Interviewer: How does an antibody grip a site where aromatic and aliphatic side chains sit right beside acids and bases? That is the problem posed by our target, a bacterial recombinase.

The target sequence is: MKSRSPTKVETAWMAKLTELGCCVCWREYDVHTPTEIHHIDGKTKPEAHLKTIGLCYRHHREGVNNDRYVSRHPFKREFEKRYGTESSLLNWTRQQFE

The starting antibody Fv is: VH: EVQLQQSGPELVKPGASVKMSCKASGYNSTEYPIHWVKQKPGQGLEWIGFILIFIGIIKYNEKFKGKATLTSDKSSSTAYMELSSLTSKDSAVYYCARTDRGTFAMAYWGQGTTLTVSS VL: DVLMTQTPLSLPVSLGDQASISCRSSQSSRDFRGNDRLEWYLQKPGQSPKLLIYKASNRASGVPDRFSGSGSGTDFTLKISRVEAEDLGVYYCFQRNINQNTFGGGTKLEIK

Designer: It has to cover the greasy parts without stranding the charges. Every structure and binding effect here is computed, not measured. Numbering runs sequentially along each chain. Antibody residues are labelled heavy or light, and all others belong to the target.

Interviewer: Heavy Y32, in CDR-H1, only grazes E28. Is heavy Y32R an upgrade over the starting design?

Designer: Yes, a predicted upgrade, so it becomes the incumbent, the best design so far and the base for further mutations. Arginine hydrogen-bonds to the E28 backbone, probably helped by its long, flexible reach.

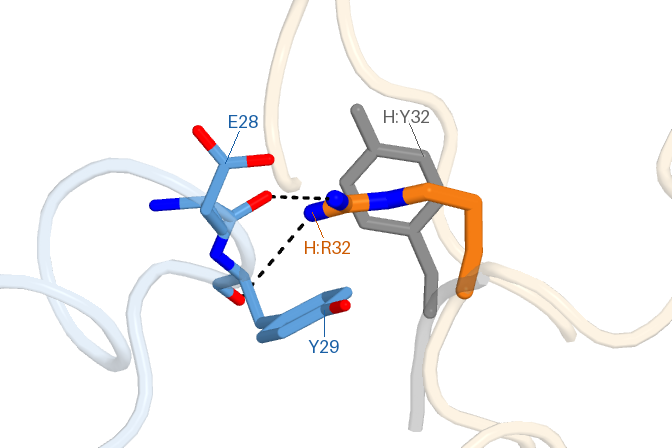
Heavy Y32R near target E28 and Y29, with the old side chain gray, the new one orange and target residues blue. Dashes in these pictures mark polar contacts in a single prediction; the description keeps to bonds found in a majority of the models.

Interviewer: In the CDR3 loops, heavy F104 rests on Y29 and D30, and light R96 forms a salt bridge with D30. Do heavy F104Y and light R96Y strengthen or weaken the complex?

Designer: They weaken it in the model. Heavy Y104 lies against W26 and D30, while light Y96 just brushes H32. Losing the salt bridge is a plausible cause, though either mutation could contribute.

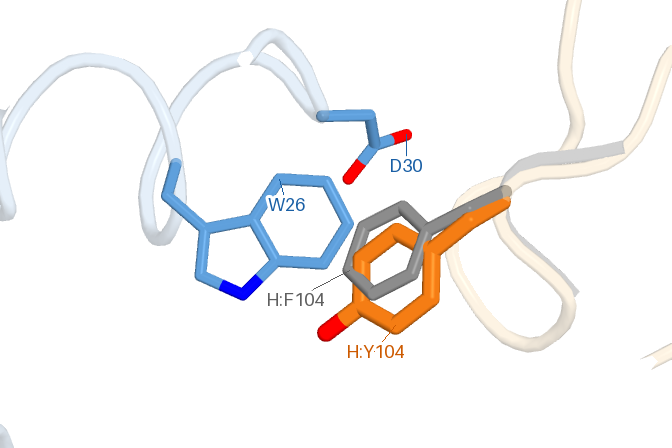
Heavy F104Y with target W26 and D30, the old binder overlaid on the new pose.

Interviewer: Heavy I55, in CDR-H2, contacts Y29, R68 and Y69, and its backbone hydrogen-bonds to R58. Light F32, in CDR-L1, covers L20 and Q96. How do heavy I55K and light F32E alter the interaction?

Designer: The predicted interaction is greatly diminished, with no reliable pose. Putting charges at two hydrophobic contacts is probably costly, but their effects can't be separated.

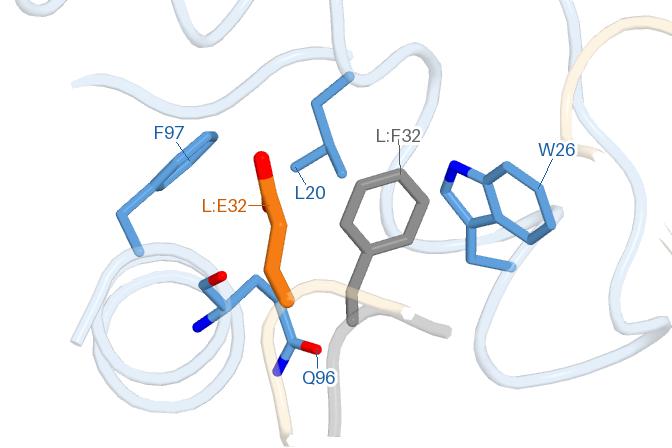
Light F32E overlaid on the earlier pose, with target L20, W26, Q96 and F97.

Interviewer: Light R33 leans on Q96. Is light R33Y an upgrade over the incumbent?

Designer: No, it's a predicted downgrade. Tyrosine touches both L20 and Q96, and heavy L52 gains V31, so the contacts don't explain the loss.

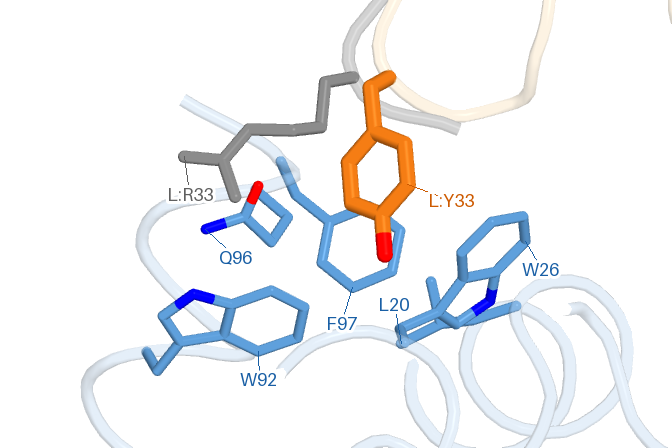
Light R33Y near target L20, Q96 and F97, the old binder overlaid on the new pose.

Interviewer: Light R37, in CDR-L1, lies on W26 and pairs with D30. Does light R37K, together with heavy I55L at the Y29, R68 and Y69 patch, strengthen or weaken the complex?

Designer: Neither, as computed, so the incumbent stays. Leucine keeps Y29 and Y69 but loses R68 and the R58 bond, and lysine hardly reaches W26 or D30. That particular salt bridge seems dispensable here.

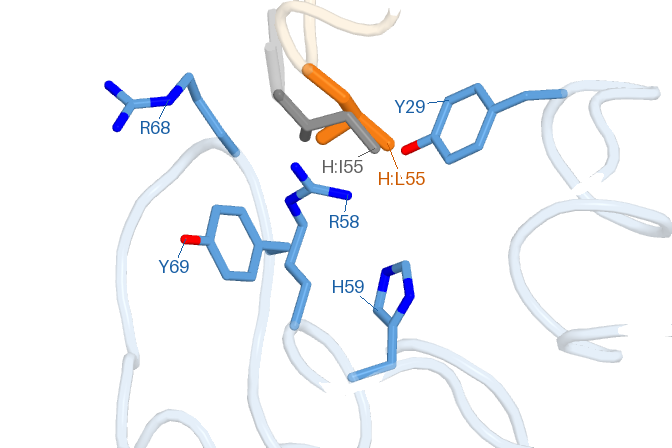
Heavy I55L among target Y29, R58, R68 and Y69.

Interviewer: Heavy G56 hydrogen-bonds to R58 through its backbone. How does heavy G56N alter the interaction?

Designer: It leaves the predicted interaction about the same and isn't kept. The bond persists, presumably because it needs no particular side chain.

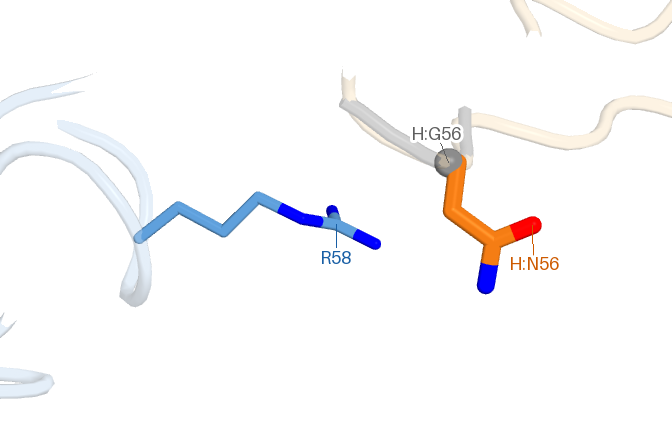
Heavy G56N beside target R58.

Interviewer: Take heavy G56N, by R58, and add light R37W, replacing the arginine on W26 and D30. Is that an upgrade?

Designer: No, the prediction is a downgrade. Tryptophan finds no stable contact and asparagine only skims R58, although heavy P33 picks up V31. Since heavy G56N alone is neutral, suspicion falls on tryptophan, which may be too bulky where lysine is tolerated.

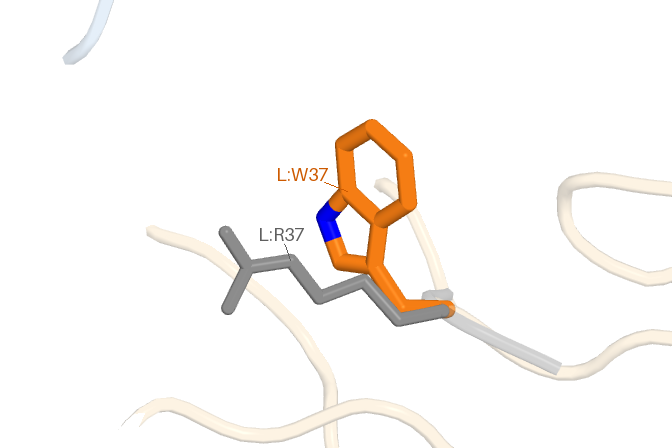
Light R37W, the old binder overlaid on the new pose, with no target residue near enough to draw.

Interviewer: Heavy R32 bonds to the E28 backbone, and heavy L52, in CDR-H2, sits against Y29. Do heavy R32D and heavy L52Y strengthen or weaken the complex?

Designer: They're expected to weaken it. Tyrosine stays on Y29 and bonds to its backbone, but aspartate makes no lasting contact, and heavy I55 and heavy K74 come off R68. Aspartate can't donate arginine's hydrogen bond and may repel E28, though tyrosine could share the blame.

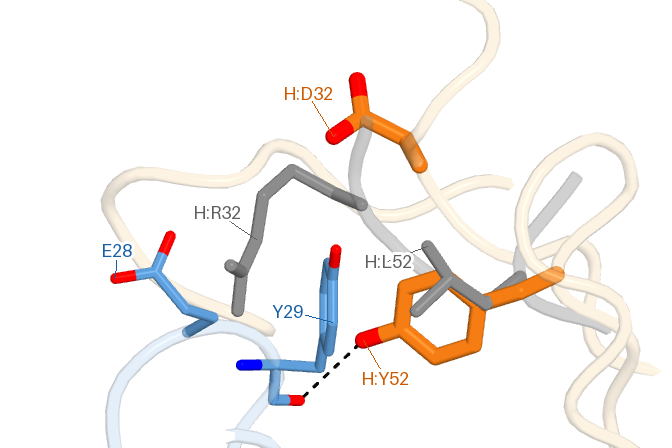
Heavy L52Y and heavy R32D with target E28 and Y29.

Interviewer: Light D31, in CDR-L1, has no steady partner, while heavy I55 meets Y29, R58, R68 and Y69. How do light D31P and heavy I55L alter the interaction?

Designer: The modelled interaction is enhanced, and this design becomes the incumbent. Leucine preserves isoleucine's contacts, and proline settles onto L20 and W26. Light R30 gains a salt bridge with E19, light F32 reaches W92, and heavy K74 stops pressing on R68. Proline's nonpolar ring may suit that patch and stiffen the loop, but neither mutation is tested alone.

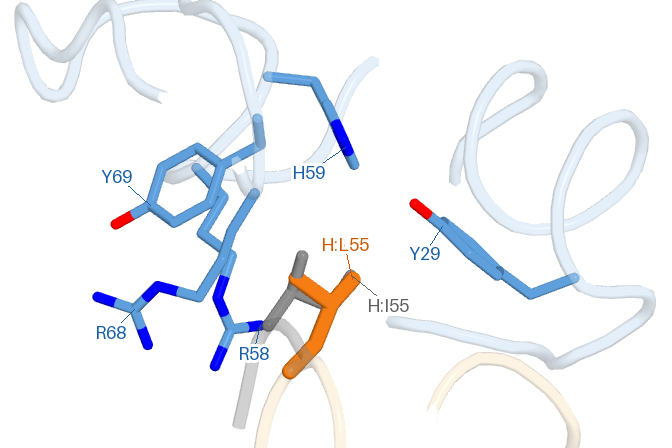
Heavy I55L with target Y29, R58, R68 and Y69.

Interviewer: Heavy L52 rests on Y29, and light R33 now just grazes Q96, F97 and E98. Is heavy L52K with light R33G an upgrade?

Designer: No, it's a large predicted downgrade, and no dependable pose emerges. Lysine may bury a charge against Y29, and glycine may loosen CDR-L1.

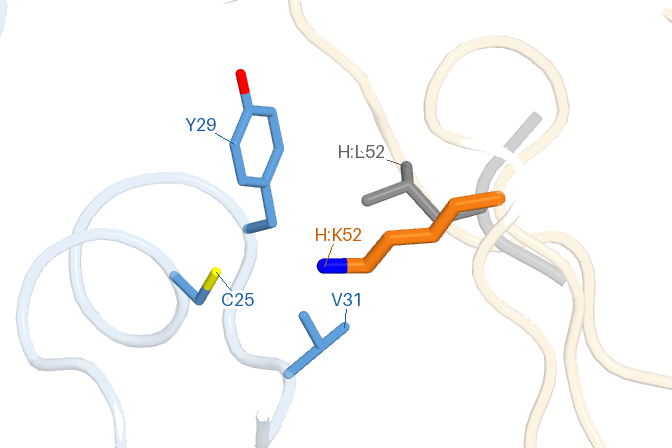
Heavy L52K overlaid on the earlier pose, with target C25, Y29 and V31.

Interviewer: Light F32 now spans L20, W26, W92 and Q96. Does light F32I, with heavy L52Y at the Y29 contact, strengthen or weaken the complex?

Designer: It weakens the computed complex sharply, leaving the placement uncertain. Both designs containing heavy L52Y lose ground, which hints at crowding, but the branched isoleucine might also fit poorly.

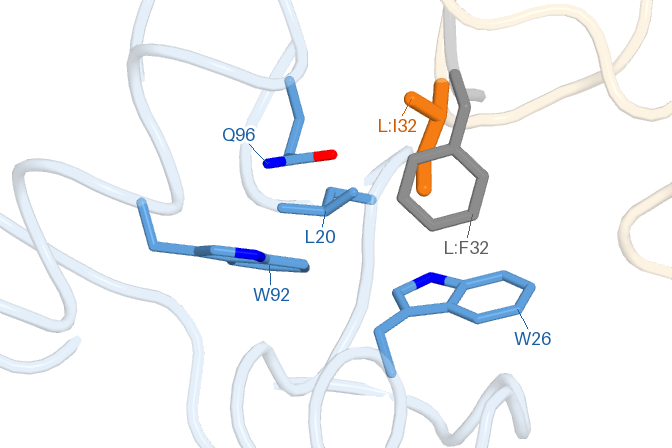
Light F32I with target L20, W26, W92 and Q96.

Interviewer: Heavy A107 and light N101, in the CDR3 loops, make no stable target contact. How do heavy A107D and light N101F alter the interaction?

Designer: Predicted binding is essentially unaltered, so neither is kept. Both stay off the target, which probably explains it. Light R33 gains a bond to the F97 backbone, while light F32 loses W92.

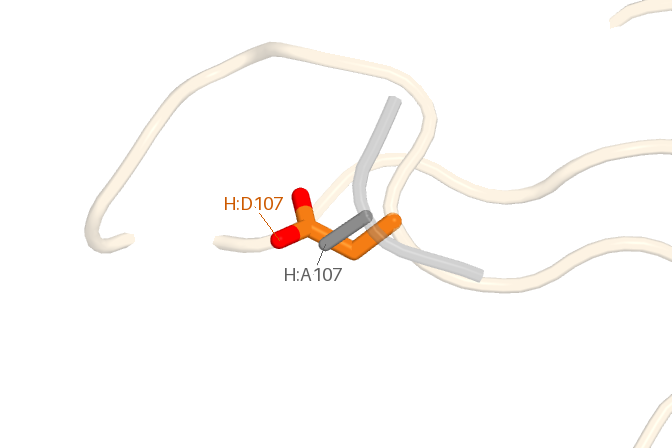
Heavy A107D, with no target residue close enough to show.

Interviewer: Is heavy A107D alone, at that noncontacting position, an upgrade?

Designer: No, a sideways move in the model. Aspartate still has no target partner. Heavy L52 gains V31 and light R33 pairs with E19, while heavy L55 loses R68 and its R58 bond, and heavy I57 loses T33. These shifts may cancel.

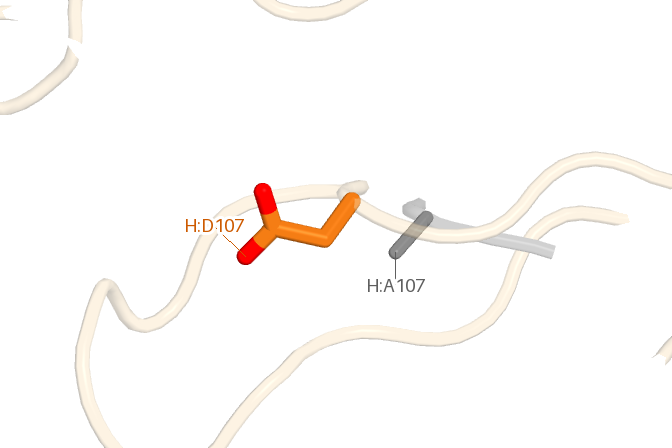
Heavy A107D, with no target residue within drawing distance.

Interviewer: And does light N101F alone, also away from the target, strengthen or weaken the complex?

Designer: Neither, by prediction, and the incumbent stands. Phenylalanine finds no target surface to cover, and light F32 again loses W92 at little apparent cost.

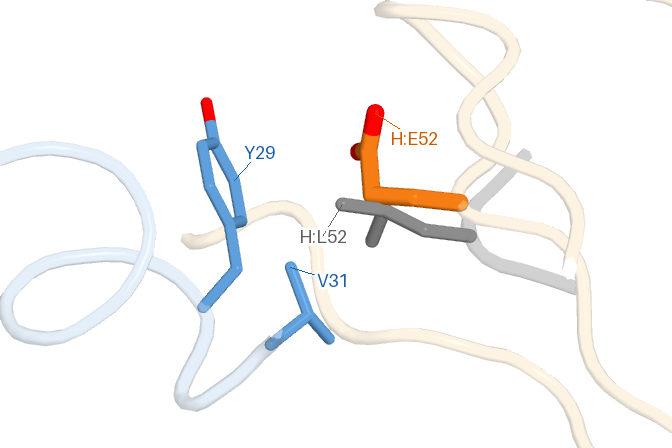
Light N101F, with no target residue near enough to draw.

Interviewer: How does heavy L52E, replacing the leucine on Y29, alter the interaction?

Designer: The computed interaction is greatly diminished. Glutamate still lies against Y29, and heavy L55 loses R68. This single mutation suggests that the position needs a nonpolar side chain, since pulling a carboxylate out of water is expensive. The lysine design fits that reading.

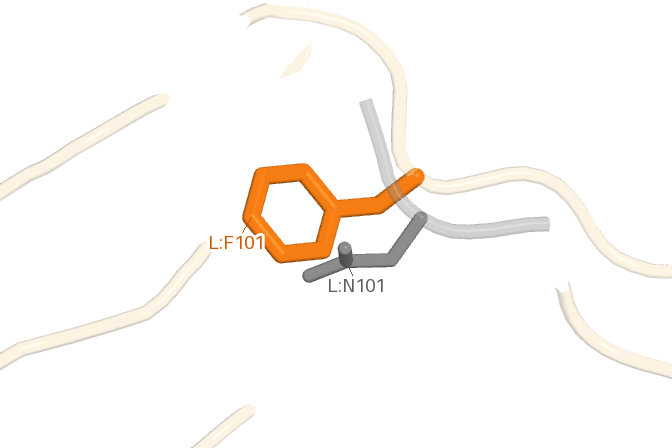
Heavy L52E beside target Y29 and V31.

Interviewer: Heavy F54, in CDR-H2, touches Y29 and R68, and light F32 covers L20, W26, W92 and Q96. Is heavy F54S with light F32L an upgrade?

Designer: Yes, a predicted upgrade and the new incumbent. Serine keeps R68, and leucine keeps W26, W92 and Q96. Heavy F104 gains E28 and light R33 settles on Q96, while heavy L55 loses R68. Smaller side chains may let neighbouring loops seat better, though the credit belongs to the pair.

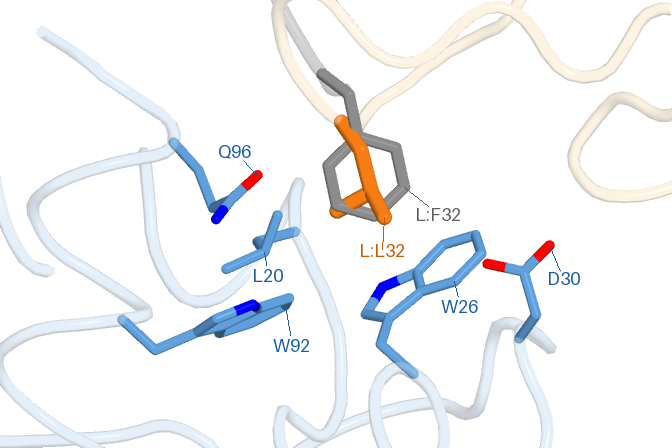
Light F32L with target L20, W26, W92 and Q96.

Interviewer: Heavy R32 bonds to the E28 backbone and now rests on Y29. Light L32 meets W26, W92 and Q96. Do heavy R32T and light L32P strengthen or weaken the complex?

Designer: They're predicted to weaken it. Proline retains leucine's partners, but threonine loses touch with the target. It is probably too short, like aspartate earlier, although proline could also strain its loop.

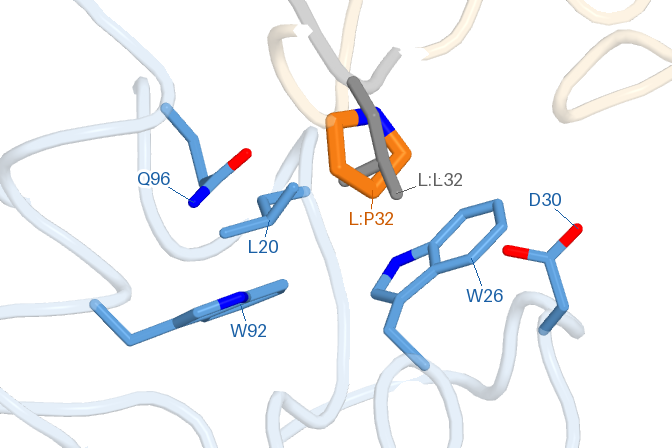
Light L32P with target W26, W92 and Q96.

Interviewer: Heavy F104 lies across E28, Y29 and D30. Light R33 contacts Q96 and E98, bonding to the latter's backbone. How do heavy F104R and light R33K alter the interaction?

Designer: It's diminished in the prediction. Heavy R104 bonds to the W26 and R27 backbones, rests on R27 and forms a salt bridge with D30. But lysine scarcely reaches Q96 or E98, heavy S54 loses R68, and light P31 and light L32 leave W26, with the proline gaining E19. The new polar bonds may not repay the lost packing.

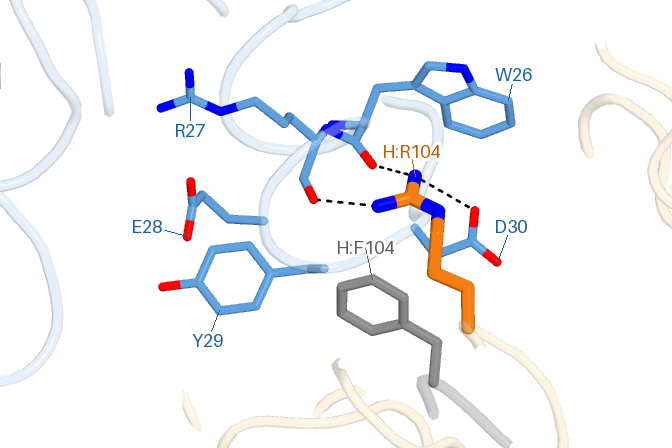
Heavy F104R with target W26, R27, E28, Y29 and D30.

Interviewer: Which design comes out best overall?

Designer: The one carrying heavy Y32R, heavy F54S, heavy I55L, light D31P and light F32L. Its predicted binding is far better than the start's, and its interface is modelled with confidence.

Its sequence is: VH: EVQLQQSGPELVKPGASVKMSCKASGYNSTERPIHWVKQKPGQGLEWIGFILISLGIIKYNEKFKGKATLTSDKSSSTAYMELSSLTSKDSAVYYCARTDRGTFAMAYWGQGTTLTVSS VL: DVLMTQTPLSLPVSLGDQASISCRSSQSSRPLRGNDRLEWYLQKPGQSPKLLIYKASNRASGVPDRFSGSGSGTDFTLKISRVEAEDLGVYYCFQRNINQNTFGGGTKLEIK

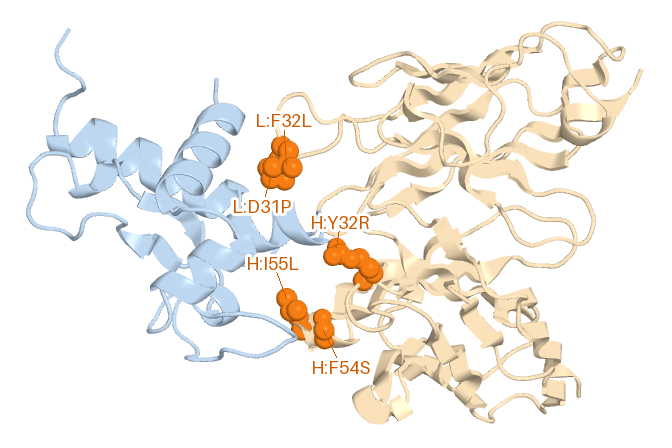
The final complex, with the target pale blue, the binder pale orange and side chains that differ from the start as orange spheres.

Interviewer: So what does this target want from a binder?

Designer: The predictions favor moderately sized nonpolar side chains on two patches: heavy L52 and heavy L55 around Y29, and light P31 and light L32 around W26. Heavy F104 adds an aromatic ring across E28 to D30, while a small serine suffices at heavy 54 alongside light L32.

Around that packing, they favor long, basic hydrogen-bond donors. Heavy R32 and heavy R101 engage E28, light R96 and light R37 pair with D30, and light R33 reaches the E98 backbone. Lysine appears tolerable at light 37.

They argue against charge at heavy 52, tyrosine at light 33 and probably tryptophan at light 37. Less certainly, because the mutations come in pairs, they disfavor charges at heavy 55 or light 32, short side chains at heavy 32, and replacing heavy F104 or light R96. Extra contacts alone don't ensure better predicted binding, especially when existing packing is lost.